# An antibody Fv against a Rib/alpha-like domain

The target is a Rib/alpha-like domain-containing protein from Bacilli, and the sequence here may represent just one of its domains.

Target sequence: TPNVEDETVDFGGKVDLTDNVTNLGDLPSGTTVTDVTKTPIDTTQPGDYTGTIEVTYPDGSKETIDVPVHVVDNR

The binder is an antibody Fv, with a heavy chain (HC) and a light chain (LC).

Starting design: VH: EVQLVESGGGLVQPGGSLRLSCAASGFTVGKADISWVRQAPGKGLEWVASIYPEEGEIDYADSVKGRFTISADTSKNTAYLQMNSLRAEDTAVYYCARVKLSNGSFTLWGQGTLVTVSS VL: DIQMTQSPSSLSASVGDRVTITCRASQDIYGRLAWYQQKPGKAPKLLIYSADYLKSGVPSRFSGSGSGTDFTLTISSLQPEDFATYYCQQTLDTPWTFGQGTKVEIK

The site on the target runs along a strand from Glu7 to Asp10 and takes in loop residues Glu5, Lys14, Asp16, Asp19 and Asn20, together with Val72, Asn74 and Arg75 near the C-terminus. It is a polar, largely acidic surface.

All structures here are computed, and every change in binding reflects how a model rates the predicted interface, with nothing measured. Each candidate is made from the best design so far, called the template, and compared with it. Numbering is sequential along each chain. Binder residues carry an HC or LC label, and unlabelled residues belong to the target.

## The surface around Thr8

The first candidate changes LC tyrosine 53 to arginine, in CDR-L2, and is level with the template in the prediction. The tyrosine ring rests against the target's Thr8 and Val72, whereas arginine keeps only Thr8. Elsewhere, HC Asp33 gains a salt bridge to Lys14, LC Tyr30 and LC Arg32 settle against Asn74, and LC Tyr49 leaves Thr8. These shifts may cancel out. The starting design remains the template.

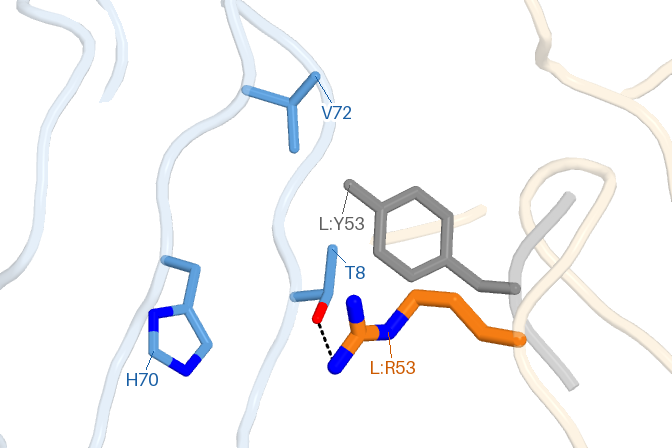
LC tyrosine 53 to arginine beside the target's Thr8, His70 and Val72, with the old side chain gray, the new one orange and target residues blue. Throughout, dashed lines are the polar contacts of just the one model drawn; the text follows the consensus of the predictions, so the two can differ.

Mutating HC asparagine 103 to valine, in CDR-H3, gives a predicted loss. Asparagine only grazes Thr8 and Asp10, while valine sits against Thr8, whose methyl group is a reasonable partner for it. HC Asp33 also pairs with Lys14, and LC Tyr49 hydrogen bonds to Thr8. These added contacts do not explain the loss, and the mutation is set aside.

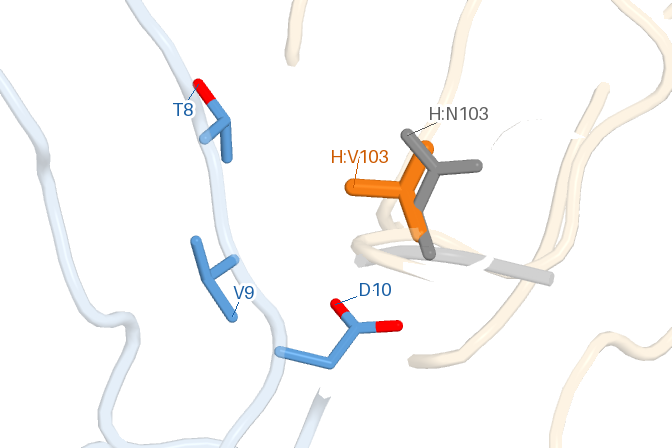
HC asparagine 103 to valine, with the target's Thr8, Val9 and Asp10.

With LC tyrosine 49 to asparagine, a framework mutation, predicted binding is essentially unchanged. The ring lies against Thr8, which the shorter amide hardly reaches. Meanwhile, HC Asn103 gains a hydrogen bond to the Thr8 backbone and LC Lys55 leans on Glu5. The ring appears dispensable here, perhaps because these contacts compensate. The template keeps its tyrosine.

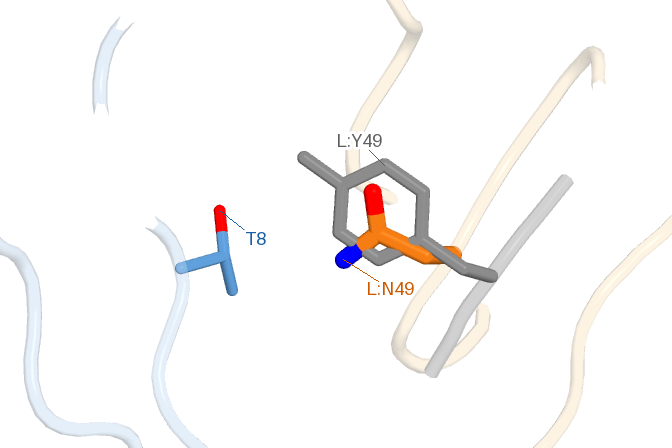
LC tyrosine 49 to asparagine, next to the target's Thr8.

## CDR-H3 and its neighbours along the strand and at Lys14

The next candidate combines HC leucine 101 to aspartate, HC serine 102 to threonine and LC glycine 31 to leucine, and comes out far behind in the prediction. The model cannot place it reliably on the target. In the template, HC Leu101 lies against Lys14, while HC Ser102 hydrogen bonds to Glu7, nestles against Val9 and pairs its backbone with those of Asp10 and Lys14. LC Gly31, in CDR-L1, has no lasting contact. A carboxylate near Asp16 or an extra methyl beside the strand could be costly, but no single mutation can be blamed. None is kept.

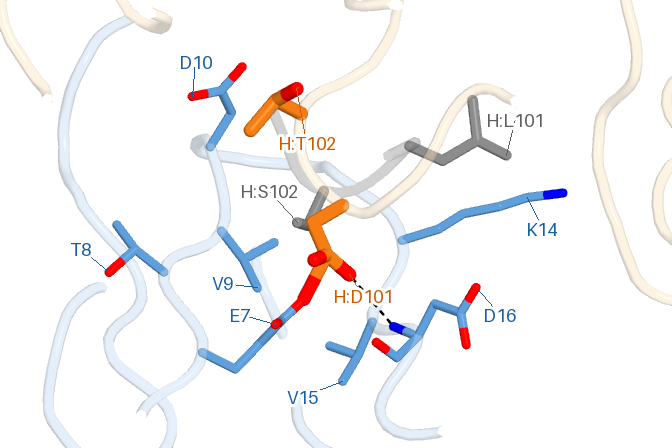
HC leucine 101 to aspartate and HC serine 102 to threonine, with the target's Glu7 to Asp10 and Lys14 to Asp16.

HC leucine 101 to phenylalanine, on its own, brings a large predicted loss. Leucine's contact with Lys14 gives way to a complex with no dependable arrangement. A lysine's hydrocarbon stem can support a nonpolar neighbour, but a broad, rigid ring may not fit in this space. The template is unchanged.

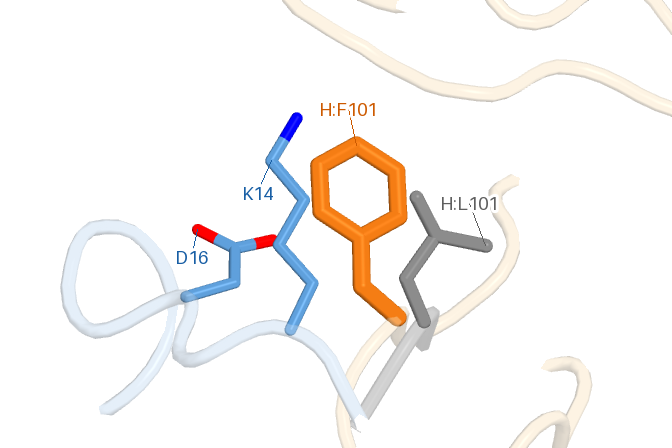
HC leucine 101 to phenylalanine, near the target's Lys14 and Asp16.

A candidate carrying HC aspartate 33 to leucine, HC asparagine 103 to valine and LC tyrosine 53 to arginine is expected to be a stronger binder. HC Asp33, in CDR-H1, only brushes Lys14, and the leucine has no consistent target contact. HC Val103 presses against Thr8 and Asp10, which asparagine merely skims. LC Arg53 gives up the tyrosine's contact with Val72 but both touches and hydrogen bonds to Thr8.

The surroundings shift too. HC Tyr52 meets Lys14, LC Tyr30 meets Asn74, and LC Arg32 forms a salt bridge with Asp10. HC Glu54 loses its salt bridge to Lys14, and hydrogen bonds disappear between LC Arg32 and the Phe11 backbone and between LC Ser50 and Asp10. Since valine alone is unfavorable, arginine alone is neutral and leucine is untested alone, the gain belongs to the combination. All three mutations enter the template.

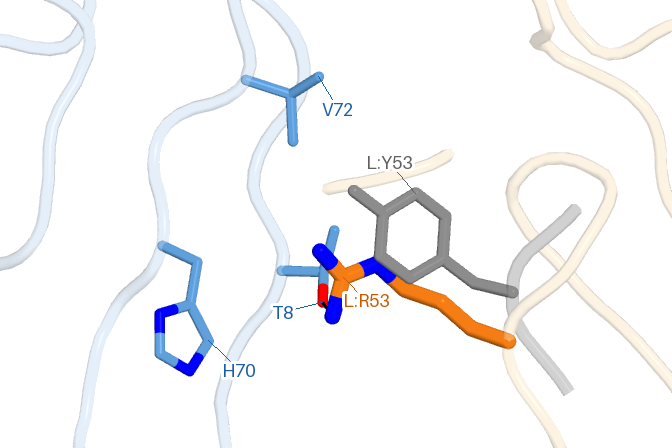
LC tyrosine 53 to arginine, with the target's Thr8, His70 and Val72.

Changing HC leucine 101 to isoleucine yields a predicted gain. In the current template leucine leans on Asp16, whereas isoleucine rests on Lys14. Isoleucine is the same size but branches nearer the backbone, which may steer it toward the lysine's stem, a better partner than a carboxylate. Together with the phenylalanine result, this suggests a preference for a compact aliphatic shape. Isoleucine is carried forward.

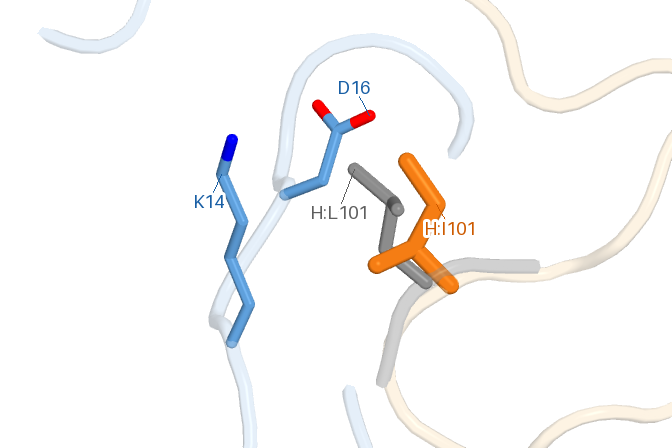
HC leucine 101 to isoleucine, with the target's Lys14 and Asp16.

The set of HC glycine 30 to serine, HC isoleucine 101 to leucine and HC glycine 104 to asparagine comes out behind in the prediction. Positions 30, in CDR-H1, and 104, in CDR-H3, have no stable target contact before or after. The restored leucine touches Asp16 as well as Lys14. HC Ser102 regains its backbone bond to Lys14, and LC Arg32 its bond to the Phe11 backbone. However, HC Arg98 loses its packing and salt bridge with Asp19, and LC Arg32 its salt bridge with Asp10. Those broken charge pairs could account for the decline, though the responsible mutation is uncertain. The template stands.

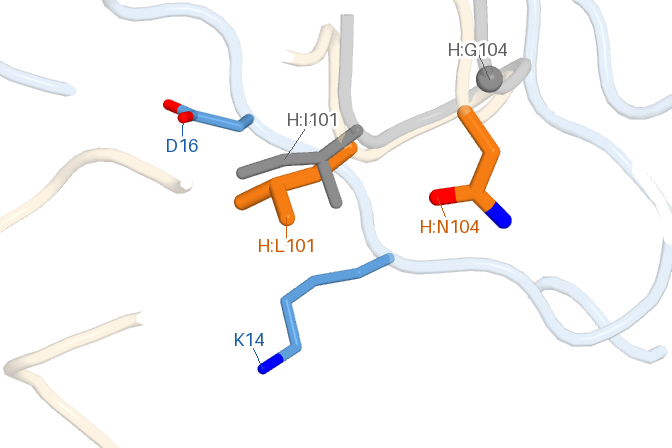
HC isoleucine 101 to leucine and HC glycine 104 to asparagine, with the target's Lys14 and Asp16.

Taken alone, HC glycine 104 to asparagine makes no appreciable difference to predicted binding. Glycine has no regular contact with the target, and asparagine just skims Asp10. The position seems to have room for a side chain, which points toward the other mutations, or their combination, in the preceding candidate. Glycine stays.

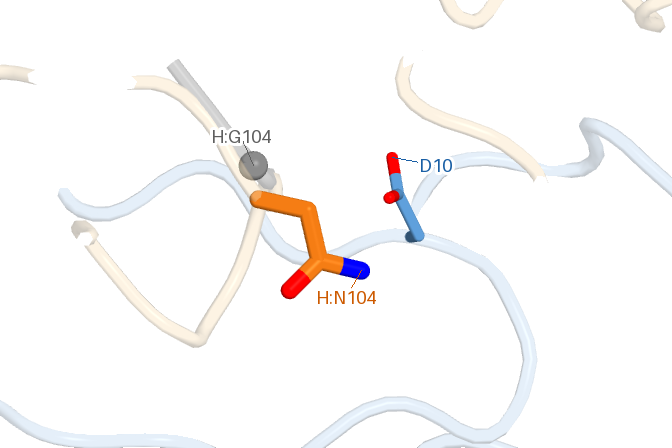
HC glycine 104 to asparagine, near the target's Asp10.

HC serine 102 to tyrosine is expected to make a much weaker binder. Serine hydrogen bonds to Glu7 and the Thr8 backbone, fits against Val9 and pairs backbone to backbone with Asp10. With tyrosine, the model finds no convincing complex. Backbone pairing needs a close approach, which a large ring probably obstructs despite retaining a hydroxyl. The template keeps serine.

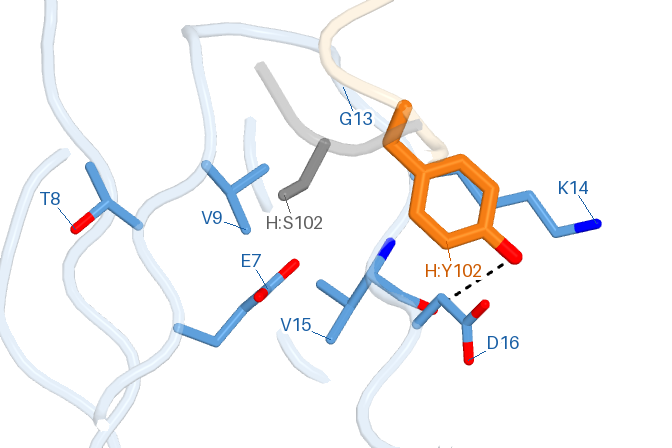
HC serine 102 to tyrosine, among the target's Glu7, Thr8, Val9 and Gly13 to Asp16.

## The carboxylates of Glu7, Asp10 and Asp19

Combining HC arginine 98 to lysine, HC valine 103 to histidine and LC tyrosine 30 to glutamine produces a large predicted loss. In the template, HC Arg98 lies against Asp19 and forms a salt bridge with it, HC Val103 covers Thr8, and LC Tyr30 rests on Asn74 and Arg75. The candidate has no trustworthy placement. Lysine's shorter reach, histidine's bulk and the missing tyrosine ring are all possible causes that cannot be separated here. The set is dropped.

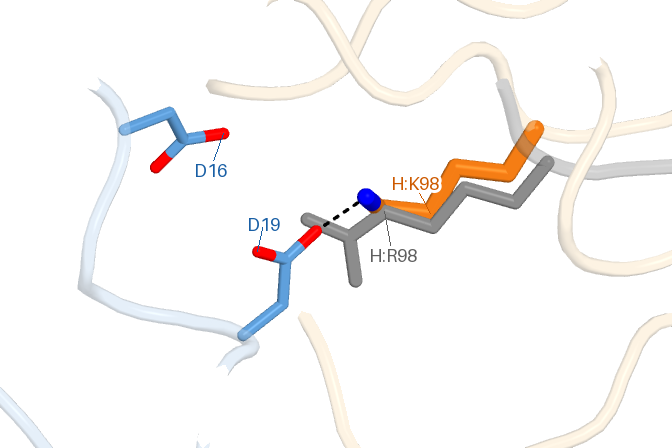
HC arginine 98 to lysine, with the target's Asp16 and Asp19.

LC arginine 32 to aspartate, in CDR-L1, falls far behind in the prediction. Arginine lies against Asp10 and Asn74, forming a salt bridge with the former and hydrogen bonding to the backbone and side chain of the latter. Aspartate leaves the docking unresolved. It is probably too short to span these partners, and it replaces attraction to Asp10 with likely repulsion. Arginine is retained.

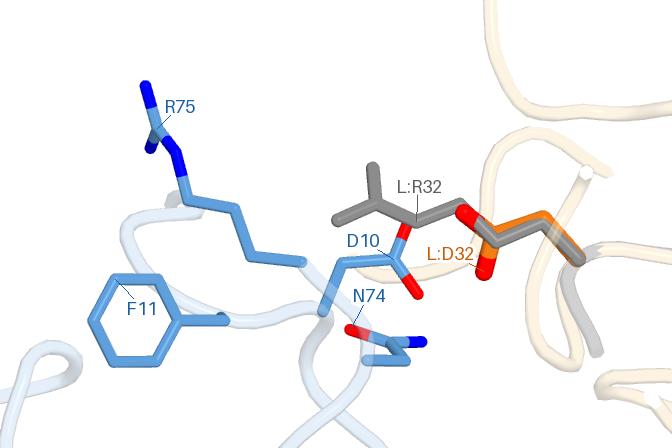
LC arginine 32 to aspartate, overlaid on the template's pose, with the target's Asp10, Phe11, Asn74 and Arg75.

For HC lysine 100 to arginine, in CDR-H3, the result is a large predicted loss. Lysine forms salt bridges with Glu7 and Asp19, lies against Asp19, and hydrogen bonds to Asn20 and the Asp16 backbone. The arginine candidate settles into no credible binding mode. Charge is conserved, so shape is the likely issue: a compact ammonium group can sit among converging oxygens where a wide, flat guanidinium may not. Lysine remains.

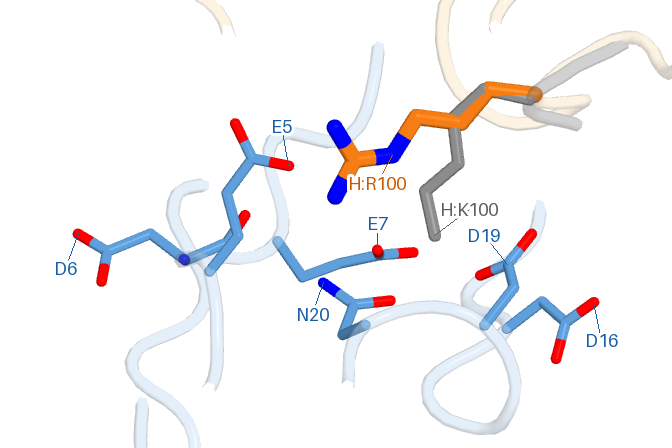
HC lysine 100 to arginine, overlaid on the template's pose, with the target's Glu5, Glu7, Asp16, Asp19 and Asn20.

## CDR-H3 and the adjoining light chain

HC serine 105 to threonine, in CDR-H3, comes out ahead in the prediction. Neither residue holds a contact with the target, and the only change elsewhere is the loss of a hydrogen bond from the LC Ser56 backbone to Glu5. The contacts do not explain the gain, although a branched side chain might steady the loop. Threonine joins the template.

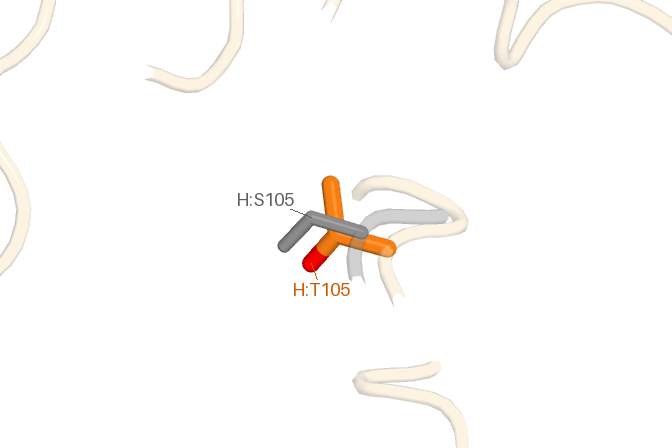
HC serine 105 to threonine, with no target residue near enough to be drawn.

A candidate with HC lysine 100 to tyrosine, LC arginine 32 to tyrosine and LC tyrosine 49 to leucine is expected to be a far weaker binder. The template's HC Lys100 engages Glu7, Asp16, Asp19 and Asn20, LC Arg32 holds Asp10 and Asn74, and LC Tyr49 touches Thr8. After the mutations, the model cannot say where the antibody sits. Removing both positive charges is a plausible cause, consistent with the single mutations at those positions, but the individual effects are not isolated. None is adopted.

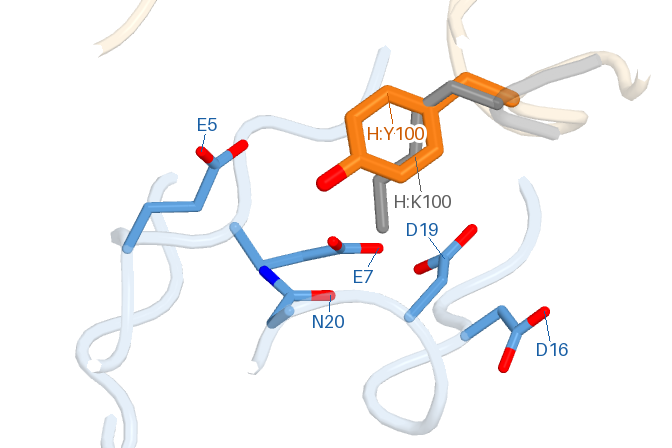
HC lysine 100 to tyrosine, overlaid on the template's pose, with the target's Glu5, Glu7, Asp16, Asp19 and Asn20.

## The assembled interface

The best design is the template that results from HC serine 105 to threonine. It also carries HC Leu33, HC Ile101, HC Val103 and LC Arg53. Its interface is modelled with confidence, and it comes out far ahead of the starting design in the prediction.

Final design: VH: EVQLVESGGGLVQPGGSLRLSCAASGFTVGKALISWVRQAPGKGLEWVASIYPEEGEIDYADSVKGRFTISADTSKNTAYLQMNSLRAEDTAVYYCARVKISVGTFTLWGQGTLVTVSS VL: DIQMTQSPSSLSASVGDRVTITCRASQDIYGRLAWYQQKPGKAPKLLIYSADRLKSGVPSRFSGSGSGTDFTLTISSLQPEDFATYYCQQTLDTPWTFGQGTKVEIK

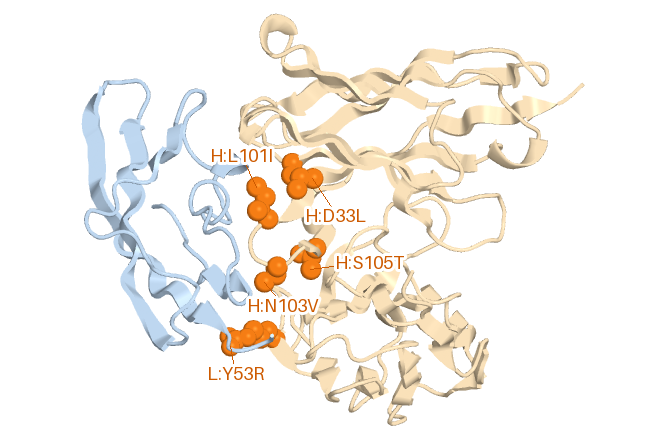
The whole final complex, with the target pale blue, the binder pale orange and side chains that differ from the start as orange spheres.

The predictions favor precisely placed positive charges against this target: lysine at HC 100 between Glu7 and Asp19, and arginine at LC 32 across Asp10 and Asn74. HC Arg98, paired with Asp16 and Asp19, and LC Tyr30, against Asn74 and Arg75, also look worth keeping, though neither is tested alone. The target's Lys14 is met by HC Tyr52, HC Glu54 and HC Glu55, and its Glu5 by LC Lys55.

Along the strand, the predictions favor a small serine at HC 102, with isoleucine at HC 101 against Lys14. Threonine is preferred at HC 105, away from the target. HC Val103 and LC Arg53, both on Thr8, are supported only as a set with HC Leu33, while LC 49 and HC 104 each tolerate asparagine. The changes to avoid are aromatic rings at HC 101 or HC 102, an acid at LC 32, and replacement of HC Lys100, even by arginine.